# Nanobody design against ClpS

The target was the ATP-dependent Clp protease adapter protein ClpS from an unclassified Rhizobium.

Target sequence: MSDNDIALKPKARSKPKLDRPKLYKVILVNDDFTPREFVIMVLKAVFRMSEETGYRVMLTAHKLGTSVVVVCAKDIAETKAKEAVDFGKEAGFPLMFVTEPEE

Starting nanobody, numbered sequentially along the chain: QVQLVESGGGLVQAGDSLRLSCAASGRTDDILVMGWFRQAPGKERERVASILLDTGKTDYADSVKGRFTISRDNAKRTLYLQMNTLKPEDTAVYYCAALGYSRRRYWGQGTQVTVSS

Backbone model:
Amino acid sequence: MSDNDIALKPKARSKPKLDRPKLYKVILVNDDFTPREFVIMVLKAVFRMSEETGYRVMLTAHKLGTSVVVVCAKDIAETKAKEAVDFGKEAGFPLMFVTEPEE
Amino acid sequence: QVQLVESGGGLVQAGDSLRLSCAASGRTDDILVMGWFRQAPGKERERVASILLDTGKTDYADSVKGRFTISRDNAKRTLYLQMNTLKPEDTAVYYCAALGYSRRRYWGQGTQVTVSS
Repeated sequence: MSDNDIALKPKARSKPKLDRPKLYKVILVNDDFTPREFVIMVLKAVFRMSEETGYRVMLTAHKLGTSVVVVCAKDIAETKAKEAVDFGKEAGFPLMFVTEPEE
Repeated sequence: QVQLVESGGGLVQAGDSLRLSCAASGRTDDILVMGWFRQAPGKERERVASILLDTGKTDYADSVKGRFTISRDNAKRTLYLQMNTLKPEDTAVYYCAALGYSRRRYWGQGTQVTVSS
């Protein structure tokens, strides 16, 4: 038997686990240069929104400066944000999506 | 920290051409995209044309496609809008605008373009 046979007492951890998985927001940032219909098209294509939901998200960003698009795992959020930004770049628009931790 | 000054507006006849200029000064290395917007009386400001500075990729509103051309002279820090085949509905105040990598927005003072029939 190894010393691990008395592992009923767990090793001290640097801190306890809290919430898992850690989630990230993807946030649409308004820019005035990207056409409304293009923003909606990206929201539908990348984030699988309906036309109606895409319109409301776009309008929120227009009115308030930003709009939360989705909350998901970090790697998914970063991948989708980059995909959406690349759609804008290819079309000649400064379309911006950013990610930040949900707290 | 970026200043934009438009020039070249005026009164012209339908079918005429006009070229607008926008001189940029200050921290122009911050600029990501430049463009032209216009606002007619009683209407919202609308984007006319834009150019991404890193790629040169352009875009145009449908109402001006084929008639207007946006271009830039990097050496002179000047943005241009060549407006051909002008129509009375093109009458507006035209604004030069920029968006920085900092996400700061910069606007010029506007230049009036009036197209009479």

Nothing was measured in the lab: all structures and effects on binding were computed.

## The face against target Phe33 and Phe93

Trial 1 changed binder Gly35 to Ser and Leu99 to Val, and ranked far lower than the incumbent, the starting design. Gly35 had grazed target Phe33, while Leu99 had rested against Phe33 and Pro94. No reliable complex was predicted. Serine may have crowded the ring, or the shorter valine may have fallen short of it.

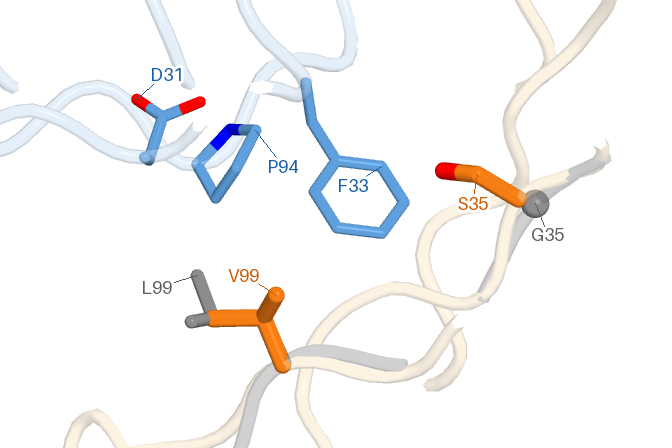
Binder Leu99 to Val and Gly35 to Ser, overlaid on the incumbent's pose near target Asp31, Phe33 and Pro94, with old side chains gray, new ones orange and target residues blue. Each close-up shows one of several predicted models, with close polar atoms joined by dashes; the text counts only contacts that most of the models share.

Trial 2, binder Asp59 to Tyr with Ala97 to Asp, underperformed heavily in silico. Asp59 had lain against target Phe93, and Ala97 had brushed Phe33. The variant could not be placed with confidence, perhaps because of the added bulk at 59 or the charge beside a hydrophobic ring at 97.

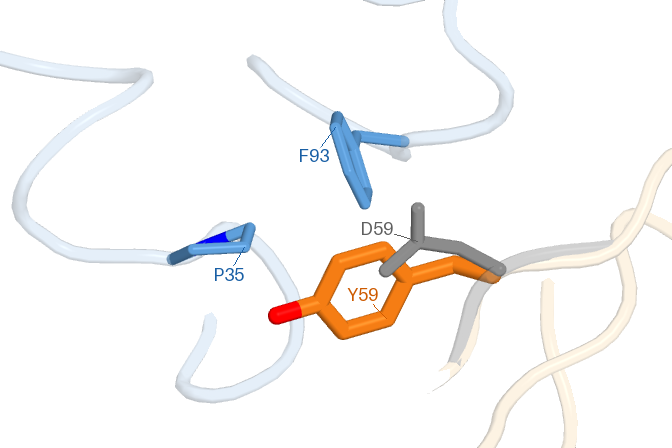
Binder Asp59 to Tyr, overlaid on the incumbent's pose beside target Pro35 and Phe93.

## CDR2 and the target's Gly92–Pro94 loop

In trial 3, binder Leu52 to Phe and Gly100 to Leu improved predicted binding, and the variant became the incumbent. Phe52 met the same target residues as leucine, Gly92, Phe93 and Pro94, but a flat ring may cover such a loop more fully. Position 100 made no lasting contact before or after. Elsewhere, binder Arg103 gained a salt bridge to target Asp31, and binder Lys57 lost contact with target Ala91.

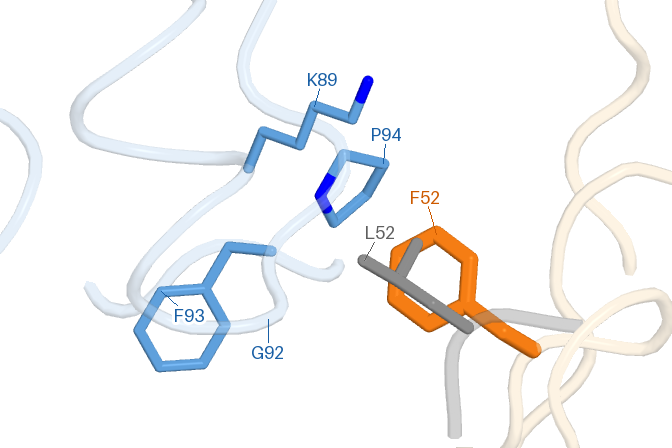
Binder Leu52 to Phe beside target Lys89, Gly92, Phe93 and Pro94.

Trial 4 combined binder Leu32 to Ile, Phe52 to Pro and Ala97 to Ser, and ranked much lower, with no dependable pose. Leu32 and Ala97 had only skimmed target Pro94 and Phe33, respectively. Proline removed the ring that covered the target loop and could also have distorted CDR2, making it a plausible but unproven cause.

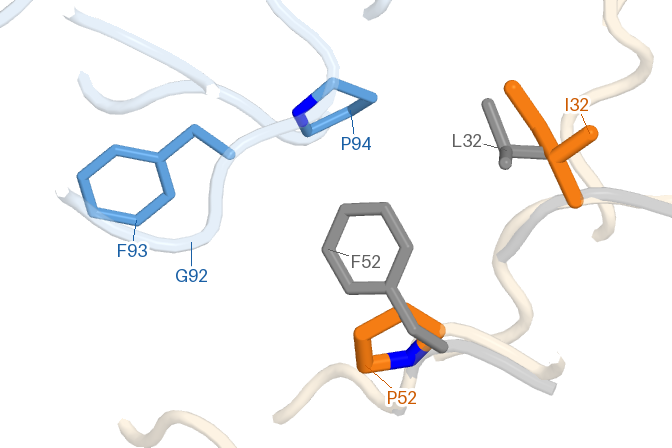
Binder Phe52 to Pro and Leu32 to Ile, overlaid on the incumbent's pose near target Gly92, Phe93 and Pro94.

With binder Asp29 to Ser, Phe52 to Leu and Leu53 to Thr, trial 5 was predicted to bind more weakly. Leu52 kept only target Gly92, giving up Phe93 and Pro94, which suggested that the ring mattered. Positions 29 and 53 had no stable target contacts in either design. Binder Leu32 settled against target Pro94, while binder Ser50 lost its contact with target Phe33.

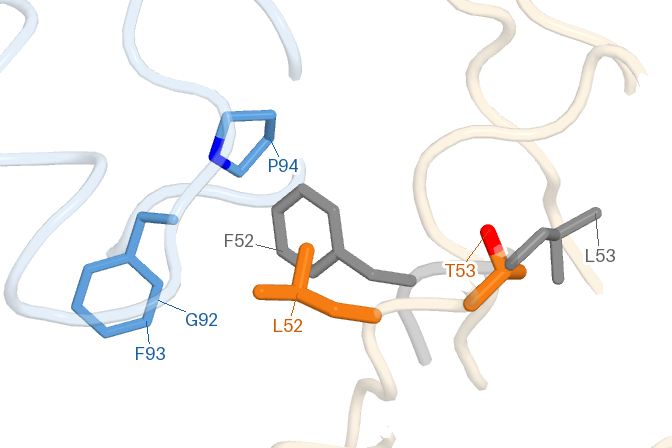
Binder Phe52 to Leu and Leu53 to Thr near target Gly92, Phe93 and Pro94.

## CDR3 and the patch around target Asp31 and Asp32

Trial 6 changed binder Asp29 to Phe, Asp30 to Ser and Arg105 to Ala, and outperformed the incumbent in silico. All three replacements were carried forward. Alanine gave up the salt bridge from Arg105 to target Asp32, and positions 29 and 30 stayed clear of the target, so the contacts did not explain the gain. Removing two aspartates may have eased repulsion from an acidic target surface.

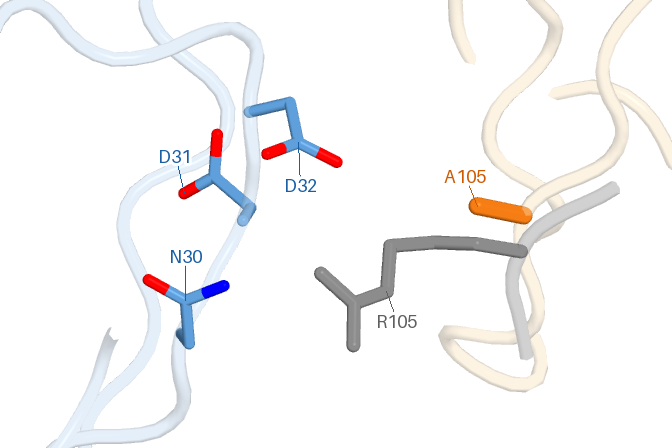
Binder Arg105 to Ala beside target Asn30, Asp31 and Asp32.

## The central loops and their CDR3 border

Predicted binding was sharply reduced in trial 7 by binder Gly35 to Arg, Ser50 to Asn and Phe52 to Leu, and no convincing complex emerged. Gly35 and Ser50 had both bordered target Phe33, where larger polar side chains may not fit. Leucine at 52 had been compatible with a pose before, which pointed toward the other two replacements.

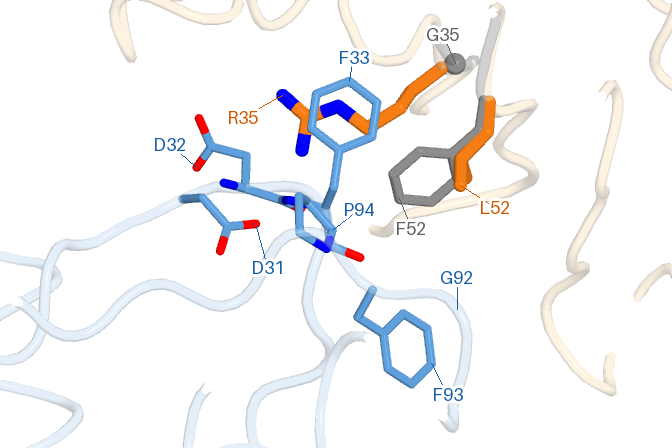
Binder Phe52 to Leu and Gly35 to Arg, overlaid on the incumbent's pose near target Asp31 to Phe33 and Gly92 to Pro94.

Trial 8 paired binder Phe52 to Leu with Arg103 to Phe and ranked lower. Leu52 again held only target Gly92. Arg103 had formed a salt bridge with target Asp31, hydrogen-bonded to the Pro94 backbone and leaned on Met96. Phe103 touched all three, plus target Val29, but could make neither polar bond. Binder Leu32 and Lys57 picked up target Pro94 and Ala91, respectively, while binder Glu44 lost its salt bridge to target Arg36.

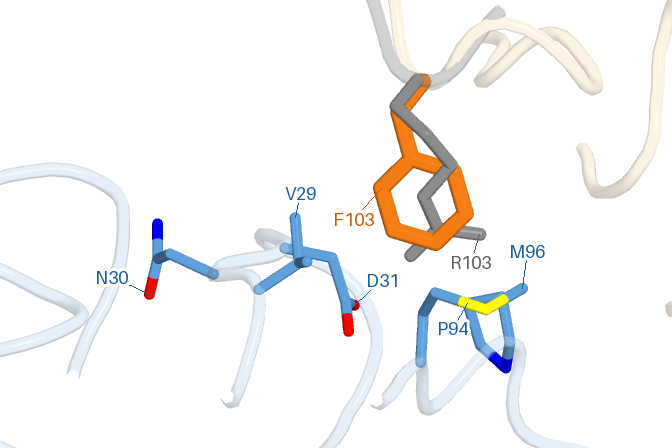
Binder Arg103 to Phe among target Val29, Asp31, Pro94 and Met96.

Binder Val33 to Leu, Ala98 to Phe and Arg103 to Met left trial 9 far below the incumbent in the ranking. Leu33 retained target Phe33 and Pro94, but Phe98 lost alanine's light touch on Phe33. Met103 lay against target Val29, Asp31 and Met96 without arginine's polar bonds, and binder Phe52 slipped off target Pro94. Extra bulk may have disturbed the fit, compounding the lost charge.

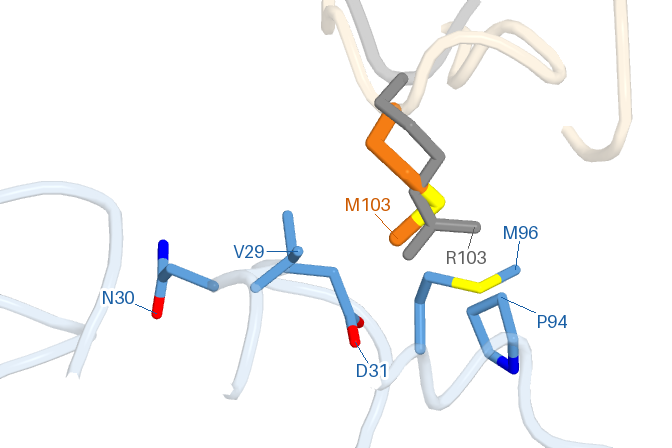
Binder Arg103 to Met near target Val29, Asp31, Pro94 and Met96.

Trial 10, binder Phe52 to Tyr and Leu99 to Ile, underperformed by a wide margin in silico and yielded no trustworthy pose. Both original residues had pressed on target Pro94, from positions that also reached Phe93 and Phe33, respectively. Either an added hydroxyl or a branch nearer the backbone may have been enough to upset this close fit.

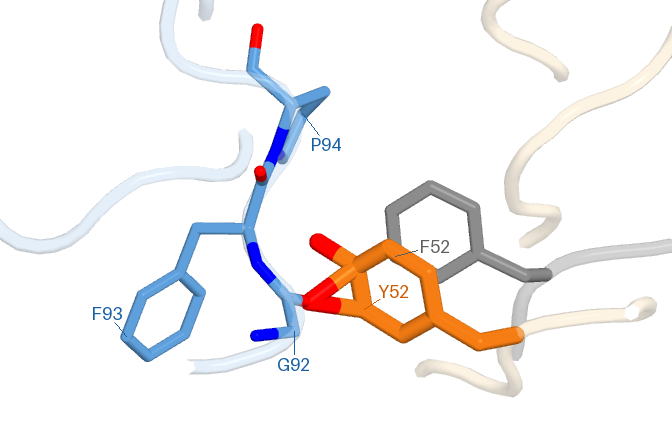
Binder Phe52 to Tyr beside target Gly92, Phe93 and Pro94.

After binder Met34 to Glu and Phe52 to Trp, trial 11 was predicted to bind far more weakly. Trp52 kept all three loop contacts and added a hydrogen bond to the backbone of target Gly92, while Glu34 grazed target Phe33 as methionine had. The contacts did not account for the drop. Position 34 usually points into a nanobody's core, where a charge could be destabilizing.

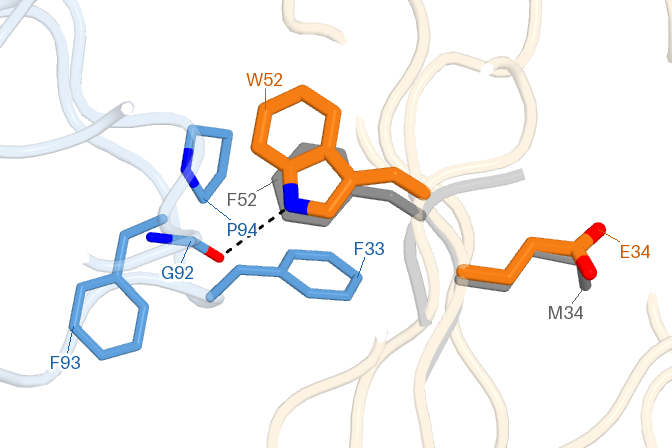
Binder Phe52 to Trp and Met34 to Glu near target Phe33, Gly92, Phe93 and Pro94.

Trial 12 made three binder replacements, Leu99 to Tyr, Arg103 to Gly and Ala105 to Ser, and ranked much lower. Tyr99 kept target Phe33 and Pro94 and extended to Asp31 and Met96. Gly103 only brushed target Val29 and Met96, and position 105 remained out of contact. Tyrosine's wider reach apparently did not make up for losing arginine's salt bridge and hydrogen bond.

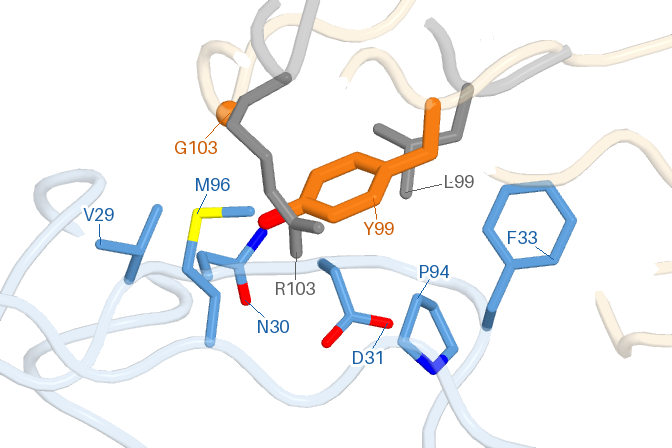
Binder Leu99 to Tyr and Arg103 to Gly near target Asp31, Phe33, Pro94 and Met96.

In trial 13, binder Ser50 to Val, Ala97 to Tyr and Arg103 to Tyr greatly reduced predicted binding, leaving the pose uncertain. Ser50 and Ala97 had both sat against target Phe33, so enlarging them may have closed the space for its ring. Tyrosine at 103 also lacked the charge that had paired with target Asp31.

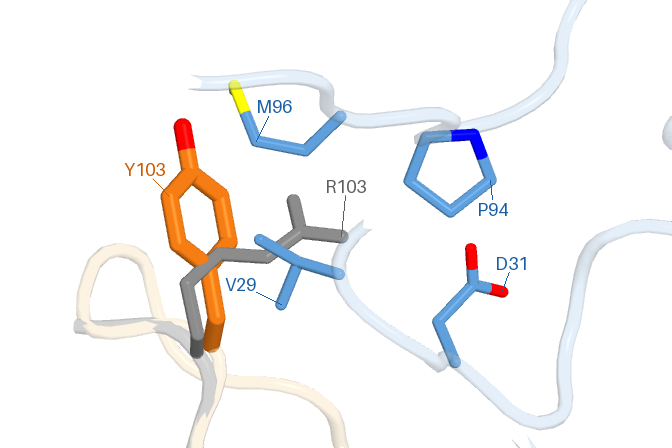
Binder Arg103 to Tyr, overlaid on the incumbent's pose near target Val29, Asp31, Pro94 and Met96.

Trial 14 changed binder Val33 to Ala, Thr55 to Asp and Ala105 to Arg, and strongly underperformed in silico. Valine had contacted target Phe33 and Pro94, whereas alanine barely reached Pro94. Position 55 stayed off the target. Arg105 recovered its salt bridge to target Asp32 and hydrogen-bonded to the Asn30 backbone, but the bridges from binder Glu44 and Arg103 disappeared. The new polar contacts seemingly could not offset these losses and the thinner hydrophobic center.

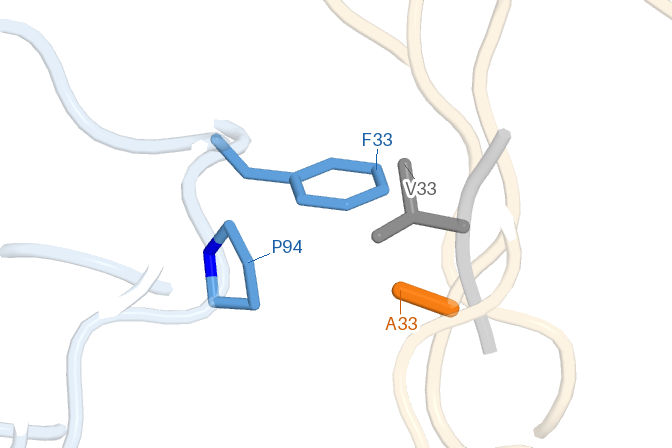
Binder Val33 to Ala beside target Phe33 and Pro94.

## CDR2 and the tip of CDR3

Trial 15, with binder Ser50 to Leu, Phe52 to Tyr and Lys57 to His, ranked far lower and could not be positioned reliably. The original residues had contacted target Phe33, the Gly92–Pro94 loop and Gly92, respectively. The result echoed earlier variants with a larger residue at 50 or tyrosine at 52, though neither was tested alone.

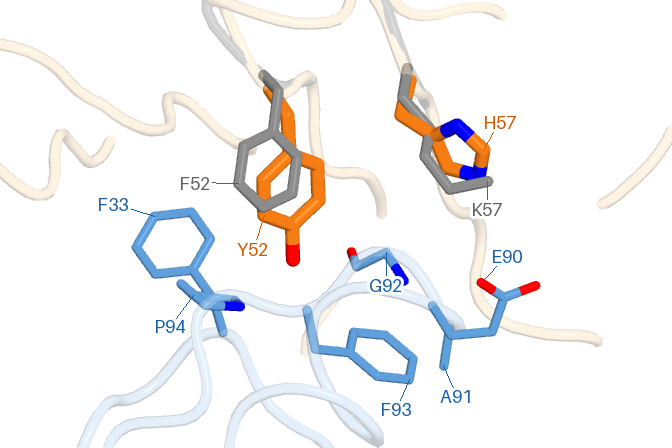
Binder Phe52 to Tyr and Lys57 to His, overlaid on the incumbent's pose near target Phe33 and Glu90 to Pro94.

Predicted binding was also greatly reduced in trial 16, by binder Leu100 to Val and Tyr101 to Pro. Neither original residue had a persistent target contact, and Pro101 only skimmed target Met96. Binder Leu99 and Arg103 now lay against target Asp31, but the Arg103 salt bridge was gone. Proline may have reshaped CDR3 and misaligned the arginine.

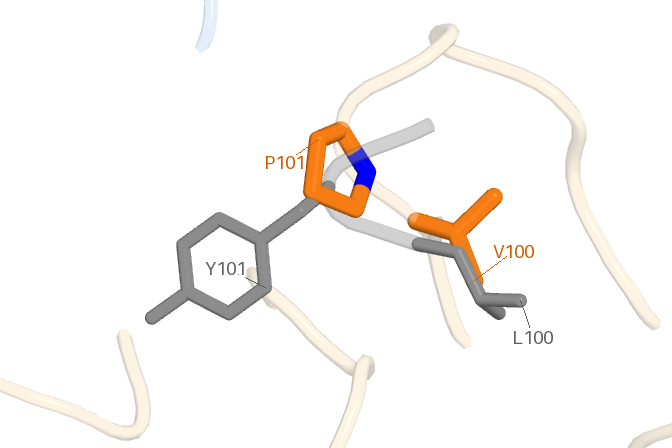
Binder Tyr101 to Pro and Leu100 to Val, with no target residue near enough to be drawn.

## What the target favored

The best design came from trial 6. It carried Asp29 to Phe, Asp30 to Ser, Leu52 to Phe, Gly100 to Leu and Arg105 to Ala, and ranked far higher than the start, with a confidently predicted interface.

Final sequence: QVQLVESGGGLVQAGDSLRLSCAASGRTFSILVMGWFRQAPGKERERVASIFLDTGKTDYADSVKGRFTISRDNAKRTLYLQMNTLKPEDTAVYYCAALLYSRRAYWGQGTQVTVSS

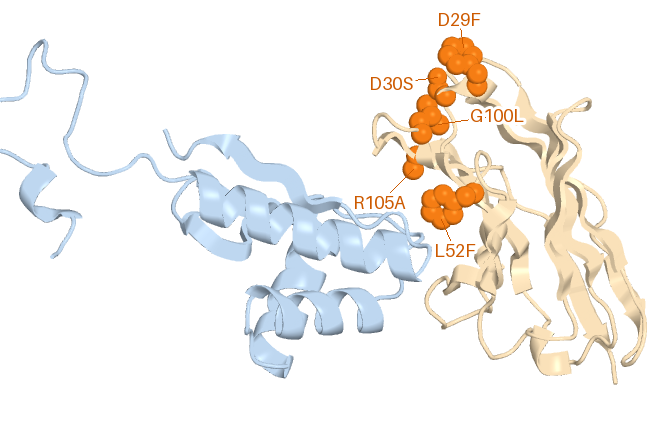
The final complex, with the target pale blue, the binder pale orange and side chains that differ from the start as orange spheres.

Every trial combined replacements, so preferences at single positions remained inferences. The predictions favored a snug, largely hydrophobic seat for target Phe33, built from binder Val33, Phe37 and Leu99, with small residues at 35, 50 and 97 and Arg47 hydrogen-bonding to the target backbone. Over target Gly92, Phe93 and Pro94, they favored phenylalanine at binder position 52, flanked by Lys57 and Asp59.

At the rim, they favored binder Arg103, which combined a charge for target Asp31, a hydrogen bond to Pro94 and contact with Met96. Binder Glu44 paired with target Arg36, while target Asp32 lay against binder Phe37 and Trp107 and did not appear to need a salt bridge.

The predictions argued against crowding target Phe33, resizing binder Val33, altering Leu99, removing the charge at 103, and placing an acid at 34 or proline at 52 or 101.